User: The target is a tetratricopeptide repeat protein.

Target sequence: MSPFDPLLFKMLGTRALAHARLGHFDEAAEWAVKAAARLNAYANILAIAAHCLALAGRQREASAYTLTIHAMLPDYRTTDFLDAFRFTKEVEVMFRSLSGQIGMA

Starting binder: SDEEDELLEELLKIVEILTDNPDEIIEALISGDPSSSSSSVSMIKKKMKKLNLDPKDPKDIIKFLKYLVNFFRSVLFKKN

The predicted pose of the binder on its target:
């Protein structure tokens, strides 16, 4: 285990969030799925995947992540996700509008 | 802000390089071998030097990774 590895792992979720904030929704979804596969301990990481997949138009995949999240935190909603992360107002509106479709309203 | 987003874009390129091939990039930094210096490695070296960090020193590489993590946390996360 390299002393660099813990810091590098934190950056995978960071790639996804950064791309979403910059409007790179397909890239955000790609990296969110990769981060979720590696960082399965946190509901917020799975929520990044659900919401970025929704922005990329991949709603069935997003809804699958919602089911996994709700197995751990049945009351987790898009408002909890938006309380954790900083996006532009335009992107926040998009997340809220998609929340019902992915089971997060 | 636009300035914060410009820095975010710059540092995101560096994070992508580091997370795509971490062992190769870190080994190339520590070795200091000019023959293994790609444009990607050179970009990281330049940024580290601007921060007064020695790219060949593993302690300074850790400081640089912490700087990246902290920057992205400050920009992308709301306070708990």
């Amino acid at each position: 285990m390299s002393p660099f590895d813990p810091l590098l792992f934190k950056m995978l979720g960071t790639r996804a969030l950064a791309h979403a904030r910059l409007g790179h929704f397909d890239e955000a979804a790609e990296w969110a799925v990769k981060a979720a596969a590696r960082l399965n301990a946190y509901a917020n990481i799975l929520a990044i995947a659900a919401h970025c997949l929704a922005l990329a138009g991949r709603q069935r995949e997003a809804s699958a992540y919602t089911l996994t999240i709700h197995a751990m935190l049945p009351d987790y909603r898009t408002t909890d996700f938006l309380d954790a992360f900083r996006f532009t107002k335009e992107v926040e509106v998009m997340f809220r509008s998609l929340s019902g479709q992915i089971g997060m309203a | 802000s636009d300035e914060e987003d410009e820095l975010l874009e710059e540092l995101l390129k560096i994070v992508e390089i580091l997370t795509d091939n971490p062992d190769e990039i870190i080994e190339a930094l520590i070795s200091g071998d000019p023959s293994s210096s790609s444009s990607s490695v050179s970009m990281i070296k330049k940024k580290m030097k601007k921060l007064n960090l020695d790219p060949k020193d593993p302690k300074d590489i850790i400081k640089f990774l912490k700087y990246l993590v902290n920057f992205f946390r400050s920009v992308l996360f709301k306070k708990n």

All structures and outcomes here are computed predictions, with no experiment to confirm them.

What does the binder candidate with Leu12Tyr and Lys78Ala do?

Reply: Binder Leu12, in helix 1, lies against target Arg15, Ala18 and His19. Lys78, in the tail loop, runs along target residues 82 to 86 and forms a salt bridge with Glu92. The candidate comes out far behind the start in the prediction, with no reliable placement. Crowding by tyrosine or loss of the bridge could be responsible.

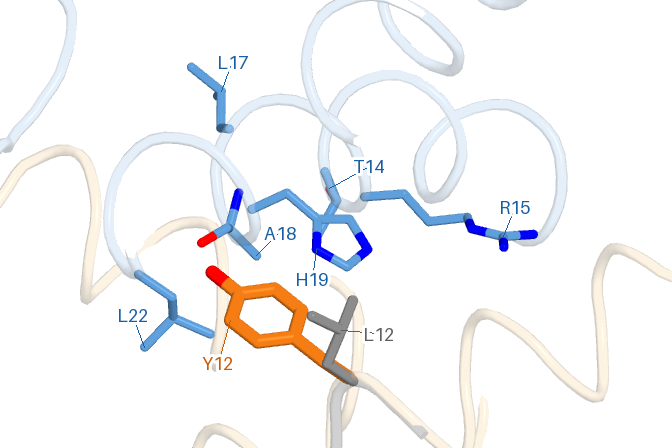
Leu12Tyr overlaid on the earlier pose near Arg15, Ala18 and His19, with the old side chain gray, the new orange and target residues blue. Here and below, any dashes link polar atoms that lie close in one sampled model; the text follows the consensus of the predictions, so the two can differ.

User: What about Val75Glu and Phe77Met?

Reply: Val75, in helix 4, hydrogen-bonds through its backbone to target Arg21, while Phe77 rests against target Leu17 and Phe85. These changes are predicted to diminish binding greatly, again leaving the pose uncertain. That greasy patch may need an aromatic ring, though the added charge could also matter.

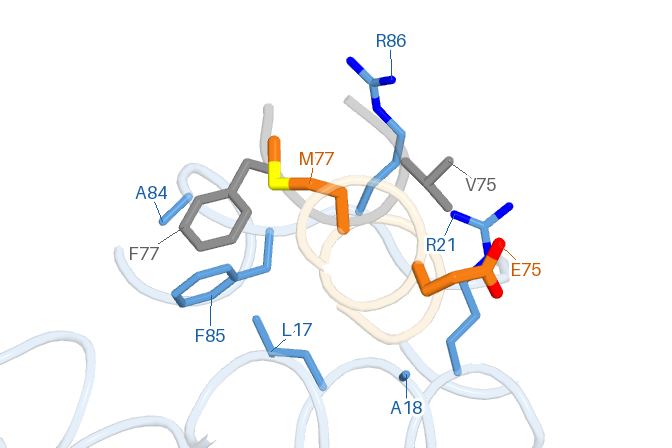
Val75Glu and Phe77Met overlaid on the earlier pose near Leu17, Arg21 and Phe85.

User: And Pro58Glu with Leu65Met?

Reply: In helix 4, Pro58 grazes target Phe4, and Leu65 meets Phe4, Leu7 and Met11. This candidate comes out ahead in the prediction and becomes the running best, the base for further changes. Glu58 settles against Phe4, and Met65 keeps leucine's partners. Either the added contact or methionine's flexibility may improve the fit.

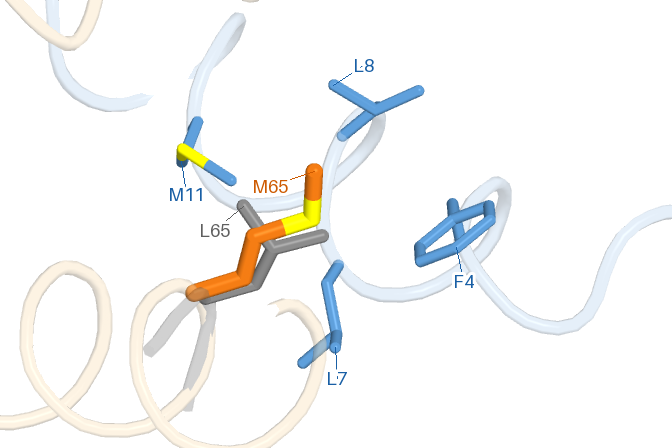
Leu65Met beside target Phe4, Leu7, Leu8 and Met11.

User: How do Val15Arg and Met65Ser fare?

Reply: Val15 touches target Met11 and Arg15, and Met65 covers the patch around Phe4. Expect a much weaker binder. The pose shifts, the new arginine finds no stable partner, and serine only brushes target Met11 and Arg15. Both changes remove hydrophobic surface, which probably loosens the core.

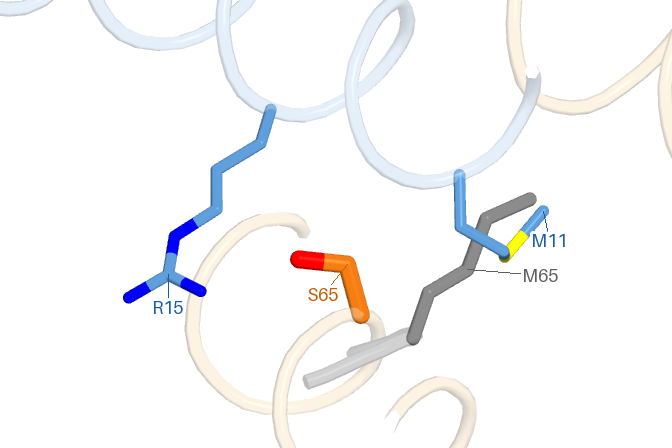
Met65Ser near target Met11 and Arg15, with the old binder overlaid on the new pose.

User: What happens with Asp5Leu and Phe72Met?

Reply: Asp5 forms a salt bridge with target Arg21 and touches Leu22, while Phe72 meets target Thr14. The pair is predicted to boost binding, and both carry forward. Leu5 lies against Arg21 and Leu22, and Met72 reaches Ala18 as well as Thr14. Better nonpolar packing may outweigh the Arg21 bridges lost from binder positions 4 and 5.

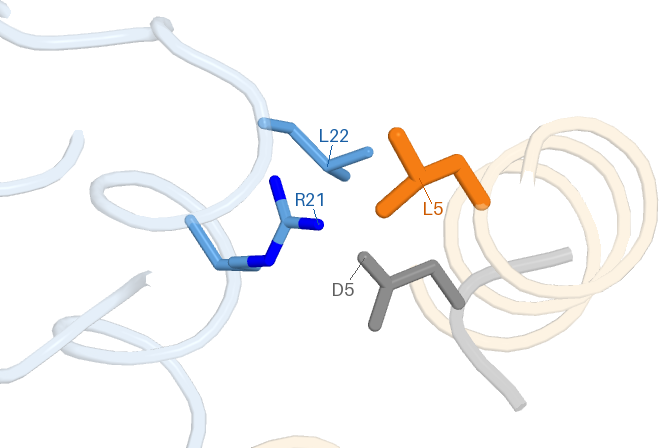
Asp5Leu beside target Arg21 and Leu22.

User: What of Val15Leu with Ile26Arg?

Reply: Val15 contacts target Met11, and Ile26, in helix 2, contacts target Phe4. The candidate falls behind the running best in the prediction. Leu15 retains Met11, but Arg26 has no lasting contact and binder Glu58 also loses Phe4. Uncovering that ring is the likelier cost.

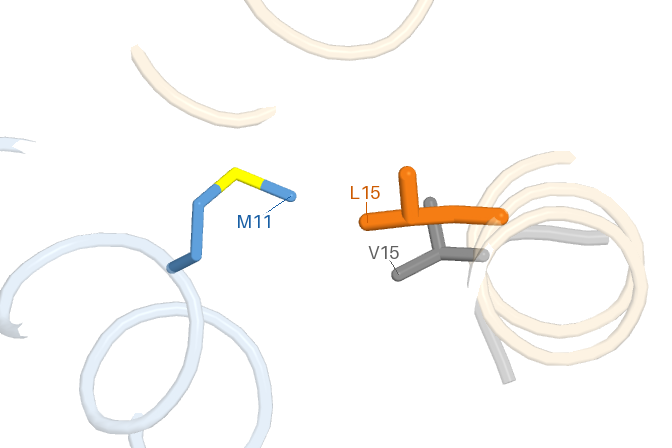
Val15Leu beside target Met11.

User: And Glu16Ile plus Lys78Asn?

Reply: Glu16 pairs with target Arg15 and hydrogen-bonds to His19. Lys78 now lies along target Arg86 and Phe87, still bridging to Glu92. A weaker binder is expected. Ile16 keeps only nonpolar contact with Arg15, and Asn78 hydrogen-bonds to the target's backbone, which apparently cannot make up for the missing charge pairs.

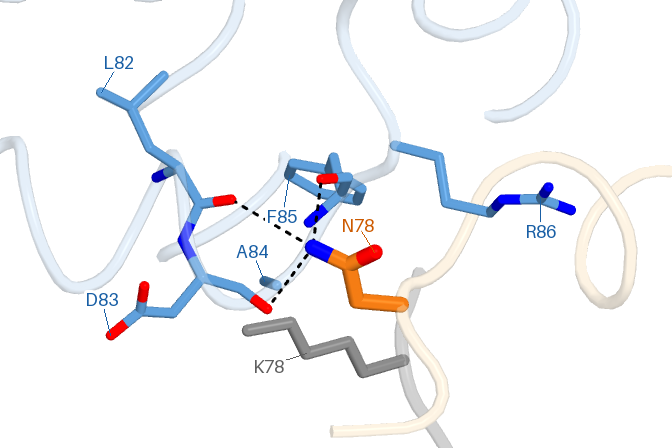
Lys78Asn near target residues 82 to 86, with the old binder overlaid on the new pose.

User: What do Glu9Lys and Lys78Asp do?

Reply: Glu9 leans on target Leu22, and Lys78 holds the tail to Arg86, Phe87 and Glu92. Reversing both charges is predicted to diminish binding. Lys9 still reaches Leu22, but Asp78 hardly meets Arg86 and cannot pair with acidic Glu92, so the tail is the likelier cause.

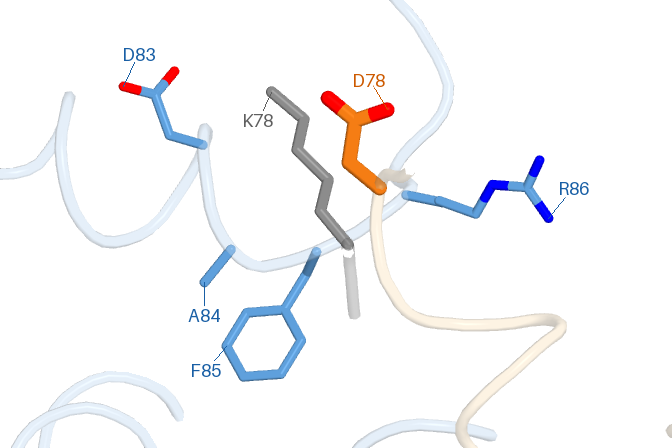
Lys78Asp near target residues 83 to 86, with the old binder overlaid on the new pose.

User: How about Ile61Leu and Met65Gln?

Reply: Ile61 touches target Phe4, and Met65 spans Phe4, Leu7, Leu8 and Met11. The prediction comes out about level, so the running best stays. Leu61 adds target Pro3, while Gln65 keeps only Phe4 and Leu8, and several binder residues lose Met11. Gains may offset losses, with glutamine partly mimicking methionine's shape.

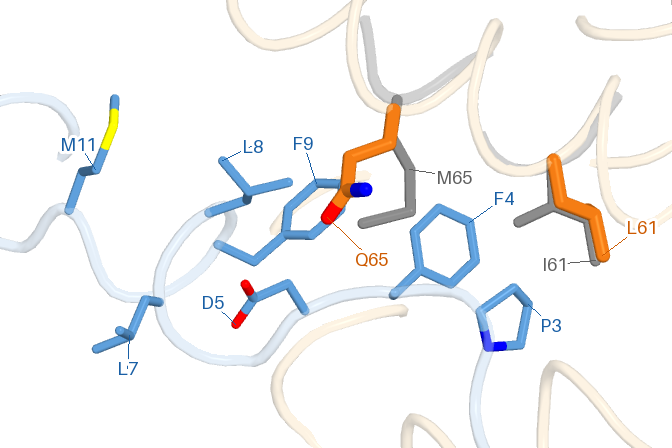
Ile61Leu and Met65Gln near target Pro3, Phe4, Leu8 and Met11.

User: And Glu16Ser with Asp20Tyr?

Reply: Both acids form salt bridges with target Arg15, and Glu16 also bonds to His19. This one comes out behind in the prediction. Ser16 manages a hydrogen bond to Arg15, which Tyr20 merely skims. The arginine seems to prefer negative partners.

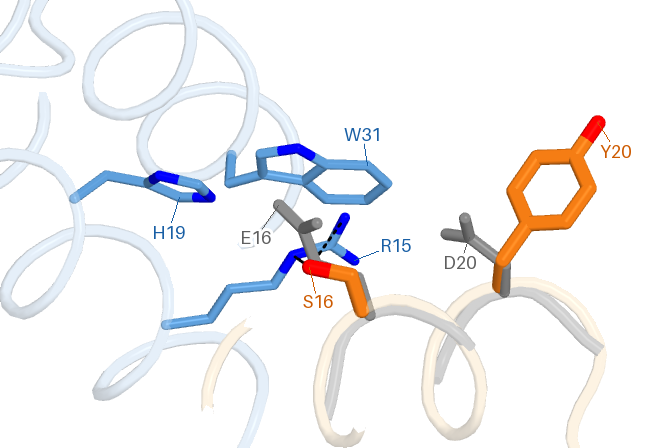
Glu16Ser and Asp20Tyr near target Arg15, His19 and Trp31.

User: What follows from Glu9Tyr and Glu58Ile?

Reply: Glu9 rests on target Leu22, and Glu58 on target Phe4. The result is expected to be a far weaker binder. Tyr9 keeps Leu22, but Ile58 loses Phe4, perhaps because it is shorter and branched. The contacts hardly explain so large a drop.

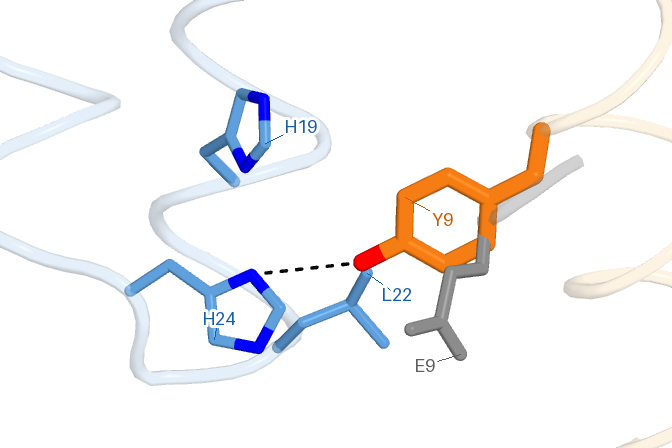
Glu9Tyr near target His19, Leu22 and His24.

User: What about Leu5Glu and Glu16Asp?

Reply: Leu5 lies against target Arg21 and Leu22, while Glu16 engages Arg15 and His19. The candidate comes out ahead in the prediction and is the new running best. Glu5 bridges to Arg21, binder Glu4 regains its own bridge there, and Asp16 keeps glutamate's contacts. The restored charge pairing may help, as may aspartate's lower flexibility.

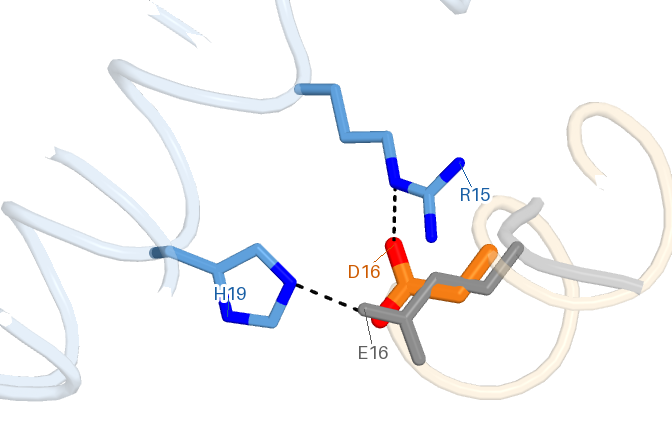
Glu16Asp beside target Arg15 and His19.

User: And Glu58Leu with Lys78Gln?

Reply: Glu58 touches target Phe4, and Lys78 ties the tail to Arg86, Phe87 and Glu92. Binding is predicted to diminish sharply, and no dependable pose emerges. Neutral glutamine cannot form the salt bridge, though leucine at 58 may share the blame.

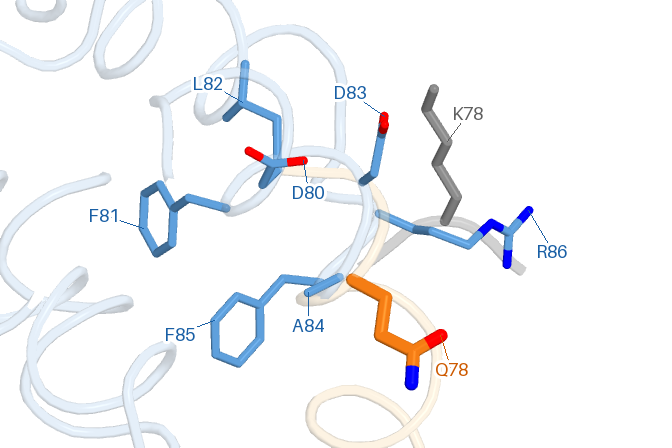
Lys78Gln overlaid on the earlier pose near target residues 80 to 86.

User: How do Val15Asn and Leu18Phe compare?

Reply: Both original residues contact target Met11. Predicted binding is essentially unchanged, and neither change is kept. Both replacements still touch Met11, and Asn15 hydrogen-bonds to its backbone, possibly offsetting contacts lost elsewhere with Met11 and Arg21.

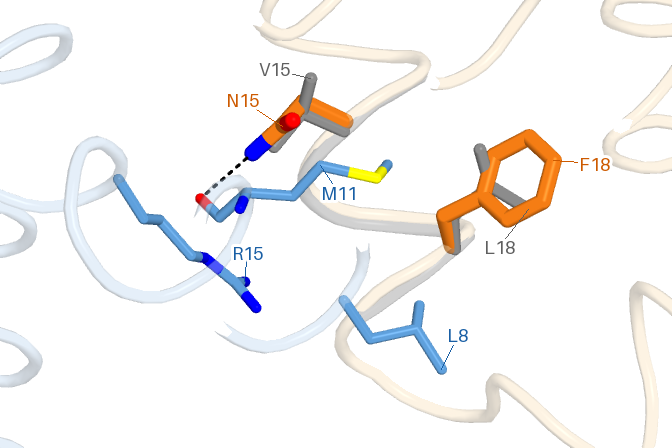
Val15Asn and Leu18Phe near target Leu8, Met11 and Arg15.

User: What about Asp16Glu and Met65Phe?

Reply: Asp16 holds target Arg15 and His19, and Met65 spans Phe4, Leu7, Leu8 and Met11. This is expected to be a weaker binder. Glu16 keeps the same partners, but Phe65 loses Leu8 and Met11. The rigid ring may fit poorly, yet Gln65 also lost Met11 with no net cost, so position 16 may contribute.

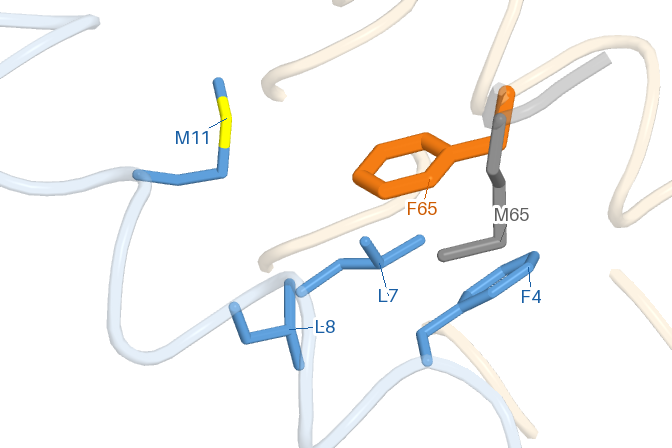
Met65Phe near target Phe4, Leu7, Leu8 and Met11.

User: And Lys78Leu plus Asn80Ala?

Reply: Lys78 has its backbone bond to target Arg86 and its bridge to Glu92, while Asn80 just brushes Arg86. The pair comes out behind in the prediction. Leu78 preserves the backbone bond and touches Thr88, and Ala80 makes no stable contact. The missing positive charge again looks important.

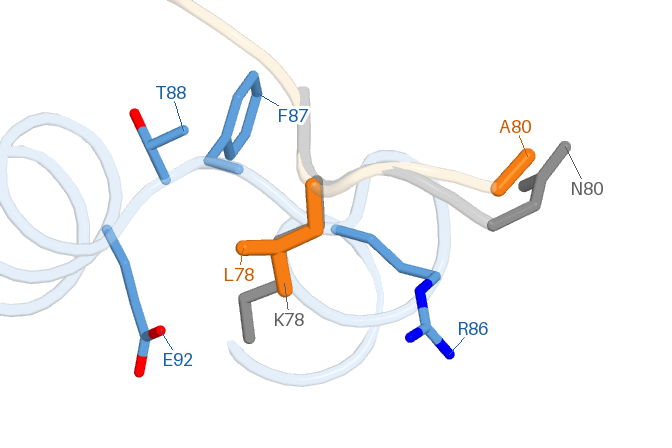
Lys78Leu and Asn80Ala near target Arg86, Phe87, Thr88 and Glu92.

User: What do Thr19Glu and Arg73Ala do?

Reply: Thr19 touches target Met11 and Leu12 and hydrogen-bonds to Arg15, while Arg73 sits near the like-charged target Lys10. The changes are predicted to diminish binding. Ala73 makes no lasting contact, and Glu19 adds target Leu8 but forms no salt bridge with Arg15. An unpaired charge among greasy residues may be costly, and several contacts with target Arg21 also disappear.

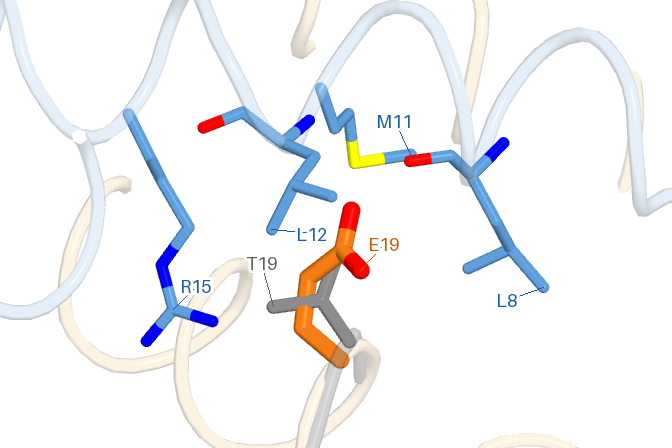
Thr19Glu among target Leu8, Met11, Leu12 and Arg15.

User: And Ile26Phe with Arg73Tyr?

Reply: Ile26 meets target Phe4, and Arg73 lies near Lys10. The prediction is roughly a tie, so the running best stands. Phe26 adds target Leu8 and Tyr73 reaches Thr14, while binder Leu76 loses Ala18. The rings appear tolerated without net benefit.

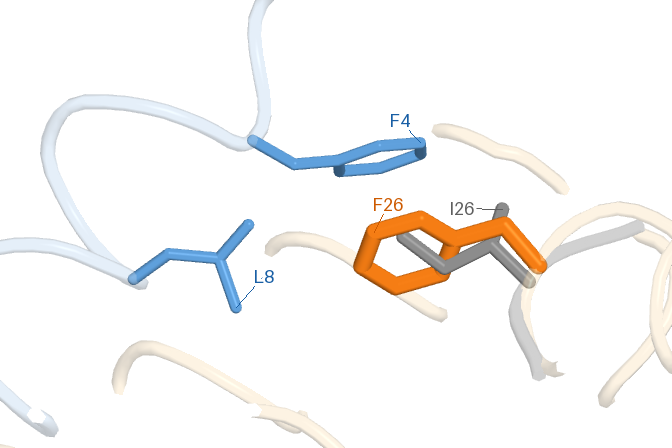
Ile26Phe beside target Phe4 and Leu8.

User: Which design is best overall, and what does this target want?

Reply: The best carries Asp5Glu, Glu16Asp, Pro58Glu, Leu65Met and Phe72Met, and is expected to be a much stronger binder than the start.

Final binder: SDEEEELLEELLKIVDILTDNPDEIIEALISGDPSSSSSSVSMIKKKMKKLNLDPKDEKDIIKFMKYLVNFMRSVLFKKN

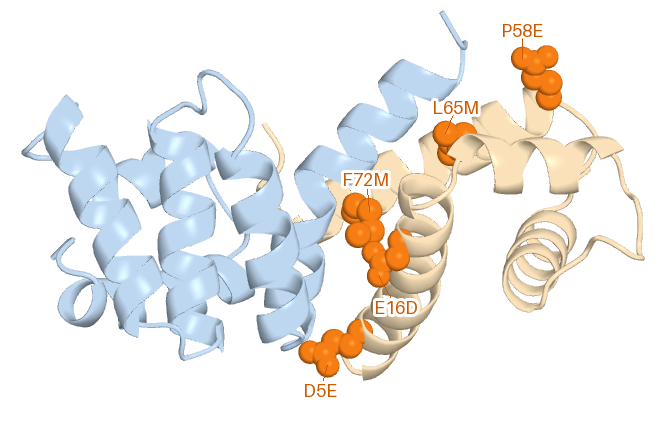
The final complex, with the target pale blue, the binder pale orange and side chains that differ from the start as orange spheres.

Because the changes came in pairs, credit for any single one is inferred. The predictions favor hydrophobic cover for target Phe4, Leu7, Leu8 and Met11, with nonpolar residues at binder positions 26, 61 and 62 around a flexible methionine at 65, and glutamate at 58. They favor acids at binder positions 4 and 5 for target Arg21, and at 16 and 20 for target Arg15. Leu12, Thr19 and Met72 also remain in the favored binder, as do Leu76 and Phe77 against target Leu17, and Lys78 paired with target Glu92.

The predictions argue against replacing Lys78, removing the acids facing Arg15, putting arginine at 15 or 26, shrinking 65 to serine, or placing leucine or isoleucine at 58.